Student: How does a nanobody grip a site that mixes exposed backbone, greasy side chains and charges of both signs? The target is a sulfotransferase family protein from Desulforhopalus singaporensis: MVADRTNLFGYDRTHNVYLQHASAALTRELAGKKVFRDYYTFTIVRNPFTRLVSVYYYGFERHQKQYGSFENYILALPEILQNKSLFKGSHHIPQTYYTHIEGCPACDHIAYFEDLPKSLDPVRQRLHIDAPLKKLNTVYNPLRPDKPPEKIYSQAMIDTVNHVFQDDFKLLGYSQNPKRVAPLFEYIPSSSLRA

The starting nanobody is: QVQLQESGGGLVQAGGSLRLSCAASGSIDSFDLMGWYRQAPGKQREFVAISQGVLTRYAGSVKGRFTISRDNAKNTVYLQMNSLEPEDTAVYYCNVEKNVNEYWGQGTQVTVSA

Backbone model:
């Protein structure tokens, strides 16, 4: 059951993408329909407003140099995302590129970051994992704003995120109001696309 | 900017059915968050059902009896209420969230007699 490493990791020259960052559609194409359907797949999604803060400040020095302030980064996203090479795998693109194909869920389970560890319970049960979740990859940046998204985002930034990431809000069940960070729905229904 | 008008309320016997409608006087797309809330006399307004795209969520007290749906061509959201109980007696309000703005209707009375 171990997939070929060149199919799951490394660079695919035909599509100019690193496989570990491939979209759901590209993964299905490269792995084949049978493998994609037969493997148990899951992912974790996050509120788009809090996610973009995390993305920008994770590589703060690089992102500040490349895009300027966080506000400049957000307001430039429509132009940044015209670069189609980012859609082969990137932290800057909508999450639905990794979770959905043509508006339908492409994963067996989509867990909400805001409801961890509970939102992973179905995955742990399916995979027979009894160990508690450990908090890993806790990268602190002291320059990251310590305030809620409604205090970080100007109205122009909110409008930009709501437009650019509309599918993240609507297909993953998040509110377009930055005051309401928690998911609006209990789960995202499974899709027959995996059949 | 969006105005909402509920209709379809009335008096019904326990075990009966009603269908509430909420007509919007503005542009509503299928991914706008739409919902129903209710307020009984002397009680706080409570959540009933919400819909966004293909996603739905119901209050535990109405799950299995009520169904939220929408007709985007008519800019209308519906609440089909089956197996009504006297405890469902309330004023029912339509709610829409579009971007950061929230809109409410005036409400429609539902009364369920024993």
């Amino acid at each position: 059951m171990v997939a070929d490493r060149t199919n799951l990791f490394g660079y695919d020259r035909t599509h100019n993408v690193y496989l570990q960052h491939a979209s759901a559609a590209l993964t299905r194409e490269l792995a084949g329909k049978k493998v994609f359907r037969d493997y148990y797949t899951f992912t974790i999604v996050r509120n788009p407003f809090t996610r973009l803060v995390s993305v920008y400040y994770y590589g703060f020095e690089r992102h500040q140099k490349q895009y300027g302030s966080f506000e400049n980064y957000i307001l430039a996203l429509p132009e940044i995302l015209q670069n189609k090479s980012l859609f082969k795998g990137s932290h800057h693109i909508p999450q639905t590129y990794y979770t959905h194909i043509e508006g339908c869920p492409a994963c067996d389970h989509i867990a909400y970051f805001e409801d961890l560890p509970k939102s992973l319970d179905p995955v742990r049960q399916r995979l027979h994992i009894d160990a508690p979740l450990k908090k890993l990859n806790t990268v602190y940046n002291p320059l990251r704003p310590d305030k809620p998204p409604e205090k970080i985002y100007s109205q122009a930034m909110i409008d930009t995120v709501n437009h650019v990431f509309q599918d993240d809000f609507k297909l993953l069940g998040y509110s377009q109001n930055p005051k309401r960070v928690a998911p609006l729905f209990e789960y995202i229904p499974s899709s027959s696309l995996r059949a | 900017q969006v105005q909402l008008q509920e209709s379809g309320g009335g008096l019904v016997q326990a075990g009966g059915s009603l269908r509430l409608s909420c007509a919007a006087s503005g542009s509503i797309d299928s991914f706008d968050l739409m919902g129903w809330y209710r307020q009984a006399p002397g009680k706080q307004r409570e959540f009933v059902a919400i819909s966004q795209g293909v996603l739905t969520r119901y209050a535990g007290s109405v799950k299995g009896r009520f169904t939220i749906s929408r007709d985007n061509a008519k800019n209308t959201v519906y609440l089909q209420m089956n197996s009504l109980e006297p405890e469902d007696t309330a004023v029912y309000y339509c709610n829409v969230e579009k971007n950061v703005n929230e809109y409410w209707g005036q409400g429609t009375q539902v009364t369920v007699s024993a």

Tutor: It must offer hydrogen bonds, nonpolar surface and countercharges across helices and loops. Every structure and outcome here is computed, with a model's score standing in for measurement. Each variant builds on the template, the best design so far. Numbering is sequential along each chain, and the residues we discuss from 155 upward are the target's; lower ones are the binder's.

Student: Binder Phe31 lies against target Lys170 and Leu171, while Gln52 hydrogen-bonds to the backbone of Phe169 and Tyr174. What do F31Y and Q52E do?

Tutor: Predicted binding is much weaker, and the model cannot place the binder reliably. Glutamate lacks glutamine's hydrogen-bond donor and may repel backbone carbonyls, though the tyrosine could also contribute.

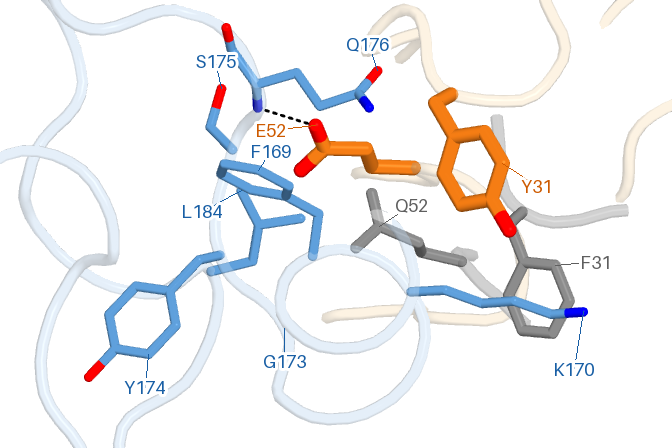
Q52E and F31Y near Phe169, Lys170 and Tyr174, with old side chains gray, new ones orange and target residues blue. Each close-up shows one of several predicted models, with close polar atoms joined by dashes; only those that persist from model to model count as bonds in the text.

Student: What about S51A and N99G? Ser51 grazes target Phe185, and Asn99 grazes Asn162, Gln176 and Asn177.

Tutor: That is a predicted gain, and both edits enter the template. Ala51 still brushes Phe185, and Gly99 brushes Gln176 and Asn177. These contacts explain little; perhaps glycine lets CDR3 settle more comfortably.

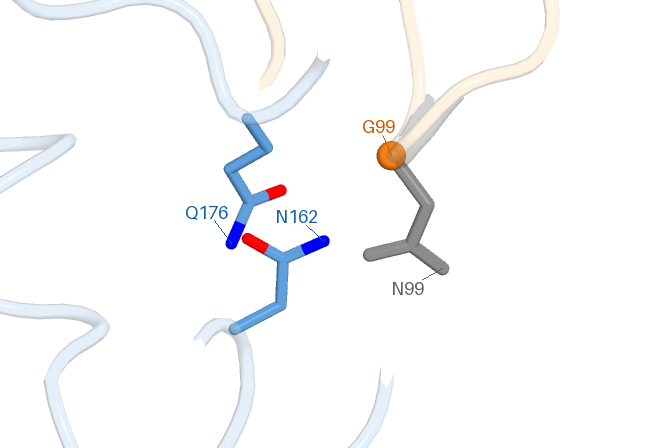
N99G beside target Asn162 and Gln176.

Student: Thr56 only skims target Phe185, as Gly99 does Gln176 and Asn177. How do T56V and G99V fare?

Tutor: They bring a large predicted loss, with no dependable pose. A branched valine at 99 may strain the loop, but its effect is not separated from that of T56V.

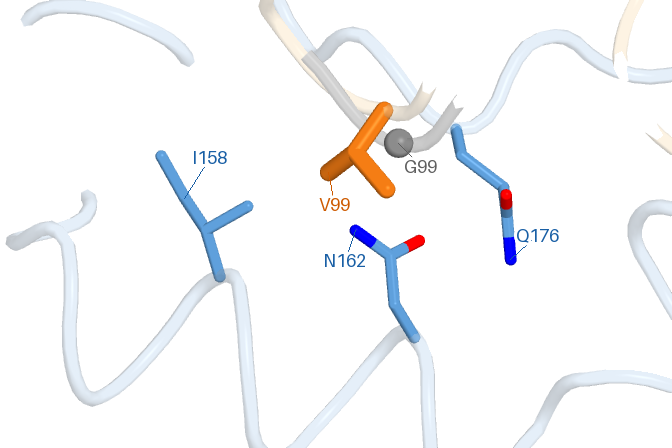
G99V near target Ile158, Asn162 and Gln176.

Student: And L33I with V100P? Leu33 rests on target Leu184, and Val100 lightly touches Gln155, Ile158 and Gln176 through Pro178.

Tutor: This variant is inferior by the score. Ile33 keeps Leu184, Pro100 only skims Asn162, Gln176 and Asn177, and binder Gln52 loses its bond to Phe169, which may account for the drop.

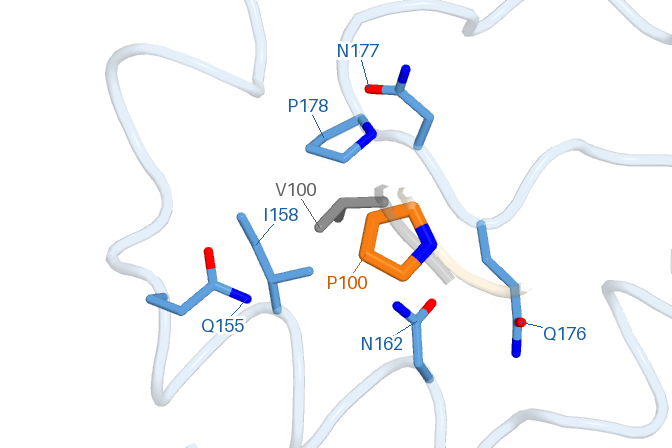
V100P among target Ile158, Asn162, Gln176 and Asn177.

Student: In CDR2, Gln52 bonds to target Phe169 and touches Phe185, while Leu55 covers Phe185 and Pro189. What of Q52R and L55R?

Tutor: Predicted affinity is higher, and both are kept. Arg52 bonds to the backbone of Phe169 and Tyr174, Arg55 to that of Leu171 and Tyr187, and both lean on Phe185. Binder Tyr37 also gains a hydrogen bond to target Arg180. Arginine's reach and multiple donors probably suit exposed carbonyls.

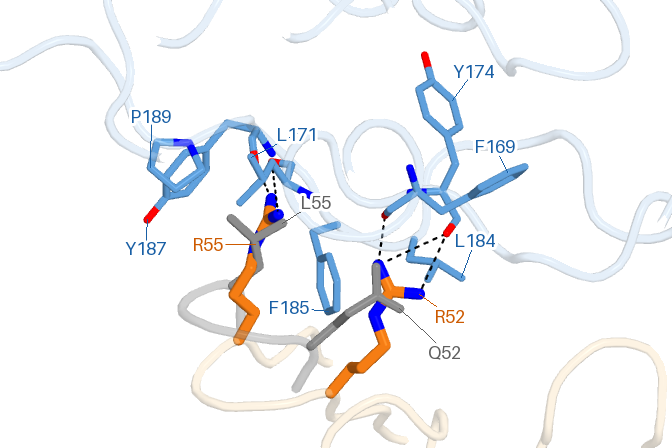
Q52R and L55R with target Phe169, Leu171, Tyr174, Phe185 and Tyr187.

Student: Arg52 holds those backbone bonds, and Glu97 bonds to target Ser175 and forms a salt bridge with Arg180. What follows from R52N and E97Y?

Tutor: The variant is predicted to bind far more weakly, and its placement is uncertain. Asparagine may be too short for the backbone bonds, and tyrosine cannot supply the negative charge.

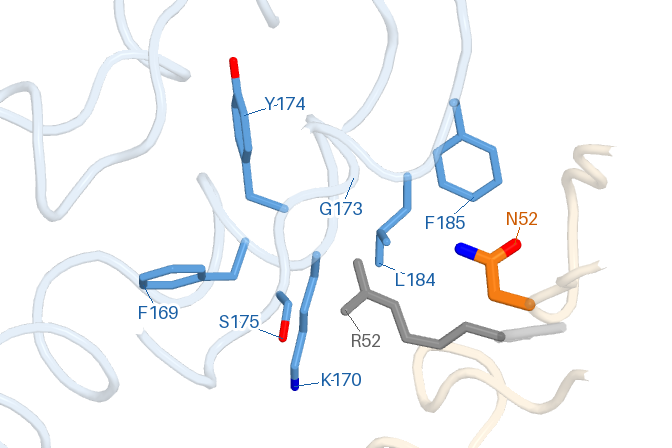
R52N near target Phe169, Tyr174 and Phe185.

Student: Suppose we pair V54G with V100P. Val54 has no steady contact, and Val100 still skims the patch around target Ile158.

Tutor: Predicted binding is stronger, so this becomes the template. Pro100 now sits against Ile158, Gly54 makes no steady contact, and Arg55 gives up its Leu171 bond. Proline also appeared in the losing variant with L33I, so any benefit may depend on its surroundings, or the gain may come from glycine.

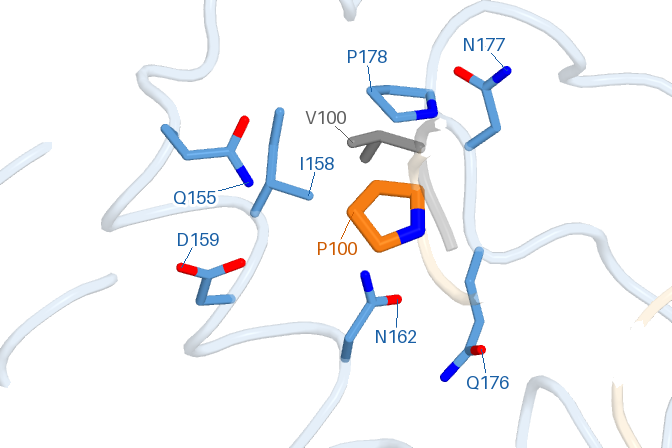
V100P near target Gln155, Ile158 and Pro178.

Student: Phe31 now nestles against target Phe169, Lys170 and Gln176, and Gly99 still brushes Gln176 and Asn177. What happens with F31L and G99I?

Tutor: Predicted affinity is far lower. Leu31 meets Lys170 and Leu171, while Ile99 contacts Asn162, Gln166, Phe169, Lys170 and Gln176. Binder Arg52 and Arg55 gain contacts too, but Pro100 leaves Ile158. Isoleucine may wedge into the space Phe31 used, adding contacts at the expense of fit.

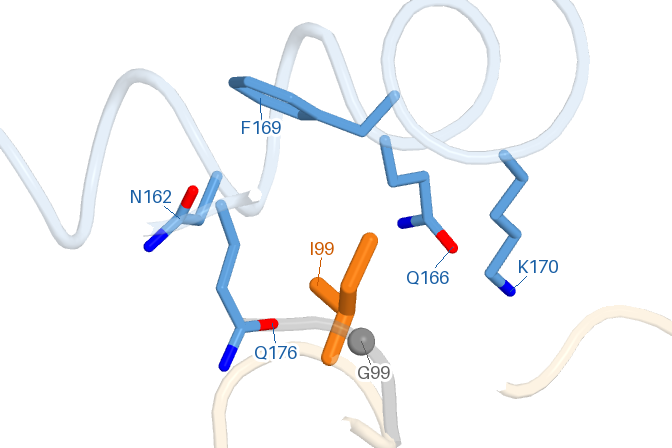
G99I near target Asn162, Gln166 and Phe169, with the old binder overlaid on the new pose.

Student: How about N95W and E97Y? Asn95 hardly reaches target Arg180, whereas Glu97 engages Ser175, Asn177 and Arg180.

Tutor: The predicted loss is large, and no trustworthy complex emerges. Two bulky aromatics probably crowd Arg180 while depriving it of a countercharge.

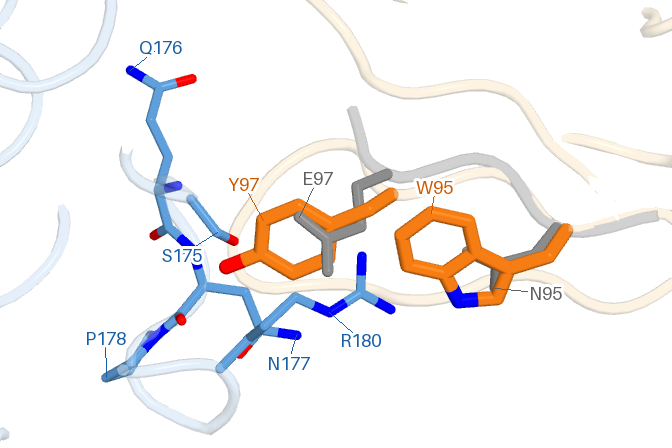
N95W and E97Y, overlaid on the template's pose, near target Ser175, Asn177 and Arg180.

Student: Ile50 lies across target Leu184 and Phe185, and Pro100 against Ile158. What do I50P and P100E give?

Tutor: The variant is far inferior by the score. Pro50 merely grazes Leu184, binder Arg57 loses its backbone bond there, and Phe31 leaves Phe169 and Gln176. Glu100 keeps Ile158 and bonds to Gln155, but sits near Asp159. Both a distorted strand and charge repulsion are plausible.

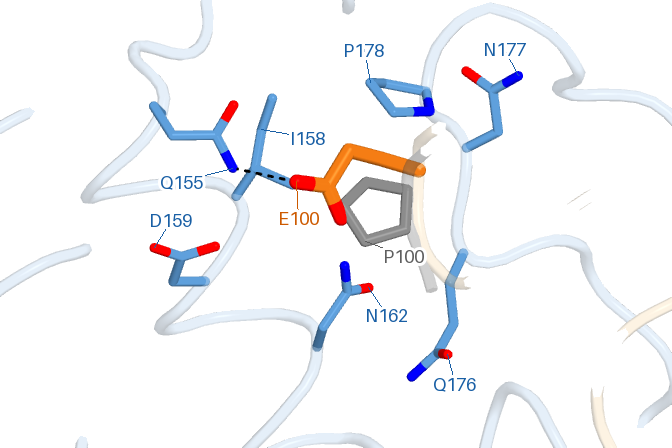
P100E beside target Gln155, Ile158 and Asp159.

Student: Take L33Q with R55I. Leu33 contacts target Leu184, and Arg55 lies on Phe185 and Pro189 while bonding to the Tyr187 backbone.

Tutor: Predicted binding is much weaker, with no settled pose. Glutamine puts a polar group at a greasy contact, and isoleucine's side chain cannot hydrogen-bond; either could be responsible.

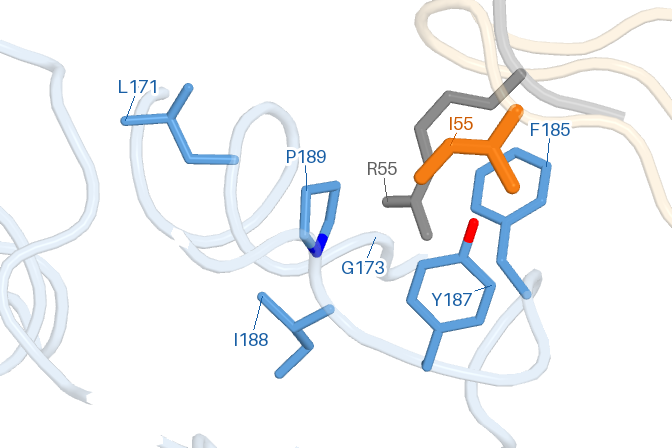
R55I, overlaid on the template's pose, near target Phe185, Tyr187 and Pro189.

Student: And R55Y with G99N, changing the partner of target Tyr187 and the glycine beside Gln176?

Tutor: Predicted affinity is far lower, and the binder finds no reliable position. The starting design accommodates Asn99, so suspicion leans toward tyrosine, whose rigid ring may not reproduce arginine's backbone bond.

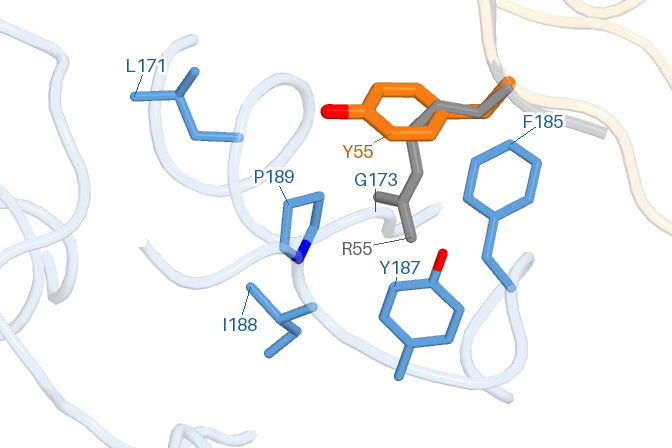
R55Y, overlaid on the template's pose, beside target Phe185, Tyr187 and Pro189.

Student: R52Q and R55L restore the original residues where the arginines bond to target Phe169, Tyr174 and Tyr187. How does that compare?

Tutor: It is a large predicted loss. Gln52 bonds to Phe169 and touches Phe185, and Leu55 covers Phe185 and Pro189, but the Tyr174 and Tyr187 bonds vanish. Binder Phe31 also slips off Phe169 and Gln176. This supports the arginines as a pair and suggests that packing cannot replace their bonds.

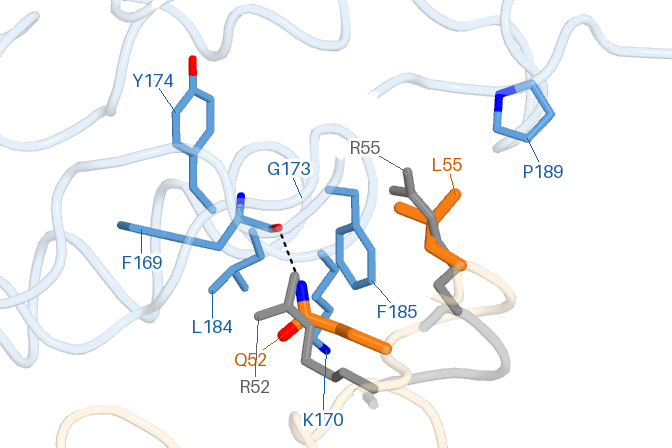
R52Q and L55 restored by R55L, with target Phe169, Tyr174, Phe185 and Pro189.

Student: What if R52L and G99L put leucines where Arg52 bonds to target Phe169 and Tyr174 and where Gly99 skims Gln176?

Tutor: That variant is predicted to bind much more weakly and has no credible pose. Losing the donors at 52 and adding bulk at 99 are both likely costs.

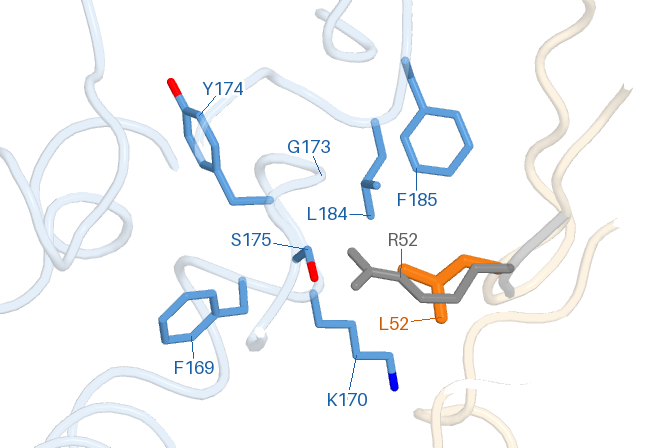
R52L near target Phe169, Gly173 and Tyr174.

Student: Consider R55F and E97T, where Arg55 meets target Phe185, Tyr187 and Pro189, and Glu97 pairs with Arg180.

Tutor: By the score it is far inferior, and the pose is unresolved. Phenylalanine could pack but offers no donor, while threonine is short and uncharged, so two polar anchors presumably go together.

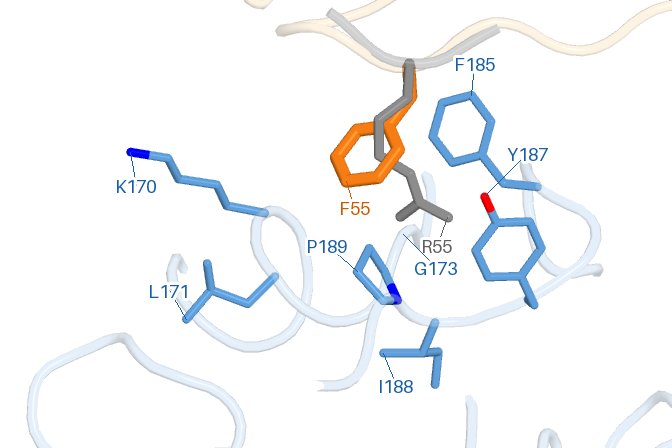
R55F, overlaid on the template's pose, near target Phe185, Tyr187 and Pro189.

Student: L33V and R52Q shorten the residue on target Leu184 and the one bonded to Phe169 and Tyr174. What results?

Tutor: Predicted binding is weaker. Val33 retains Leu184, and Gln52 rests on Phe185 without backbone bonds. Binder Phe31 loses Phe169 and Gln176, and binder Glu102 loses its salt bridge to Arg180. The missing bonds may loosen the wider interface.

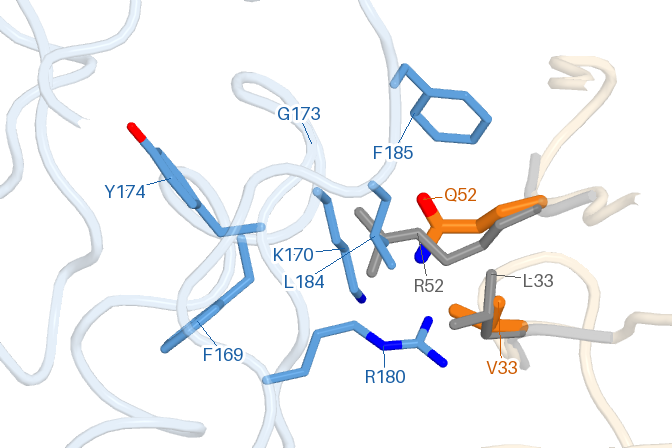
L33V and R52Q with target Phe169, Tyr174, Leu184 and Phe185.

Student: What about L33Y at that Leu184 contact, together with R55I at the contact with target Phe185, Tyr187 and Pro189?

Tutor: Predicted affinity is much lower, with no convincing placement. Tyrosine may be too large, but this variant shares R55I with the L33Q variant, so neither isolates position 33.

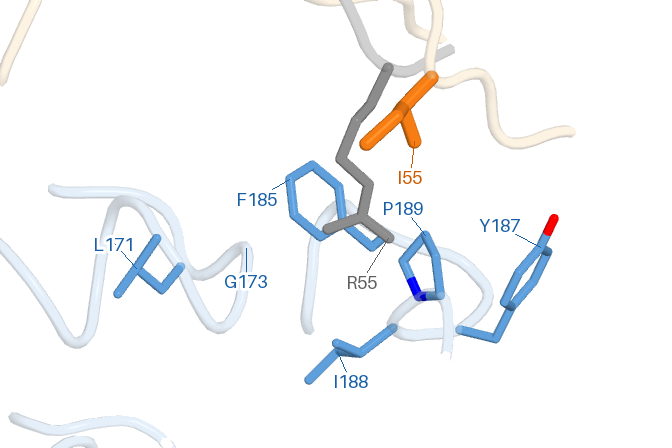
R55I beside target Phe185, Tyr187 and Pro189.

Student: Thr56 grazes target Phe185, and Glu102 pairs with Arg180. How do T56L and E102Y do?

Tutor: They give a large predicted loss and no reliable pose. Removing the salt bridge is a plausible cause, although both variants that replace Thr56 fare badly, so it may matter too.

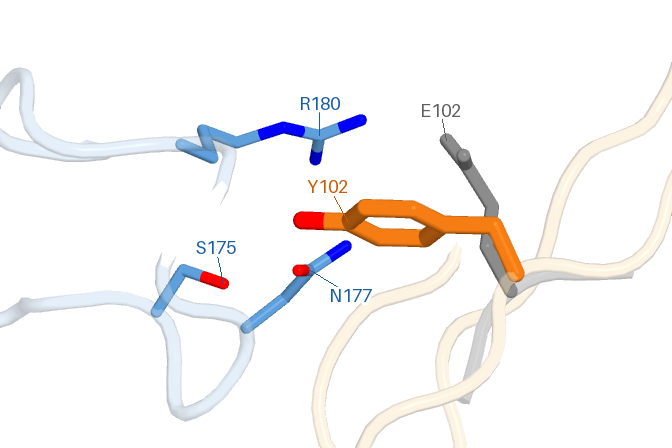
E102Y, overlaid on the template's pose, near target Ser175, Asn177 and Arg180.

Student: Which design comes out best overall?

Tutor: The template carrying S51A, Q52R, V54G, L55R, N99G and V100P has a confidently modelled interface and is predicted to bind far more tightly than the start: QVQLQESGGGLVQAGGSLRLSCAASGSIDSFDLMGWYRQAPGKQREFVAIARGGRTRYAGSVKGRFTISRDNAKNTVYLQMNSLEPEDTAVYYCNVEKGPNEYWGQGTQVTVSA

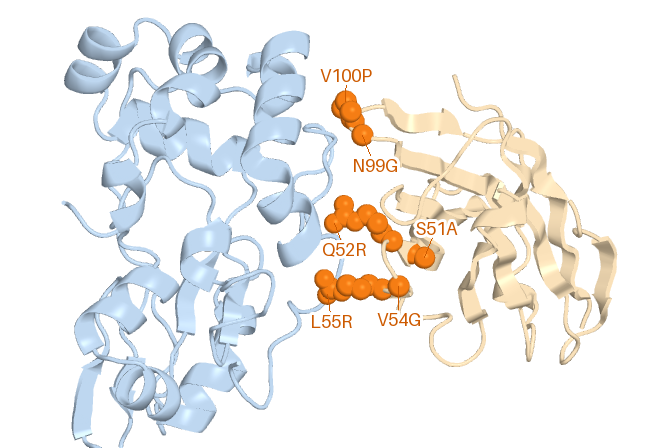
The whole final complex, with the target pale blue, the binder pale orange and side chains that differ from the start as orange spheres.

Student: So what does this target want from a binder?

Tutor: The predictions favor long hydrogen-bond donors, here arginines, at binder positions 52 and 55, reaching the target backbone at Phe169, Tyr174 and Tyr187. They favor acids at 97 and 102 around target Arg180, supported by Tyr37. Nonpolar packing completes the grip: Phe31 on Phe169 and Lys170, Leu33 on Leu184, Ile50 on Leu184 and Phe185, and Pro100 on Ile158. Binder Arg57 adds a backbone bond to Leu184, and Lys63 a salt bridge to Glu186.

Because the edits come in pairs, advice on single positions is inference. Still, the predictions favor keeping Gly99 and Thr56, and they disfavor shorter or greasy replacements for the arginines, removal of the acids facing Arg180, proline at 50 and a negative charge beside target Asp159.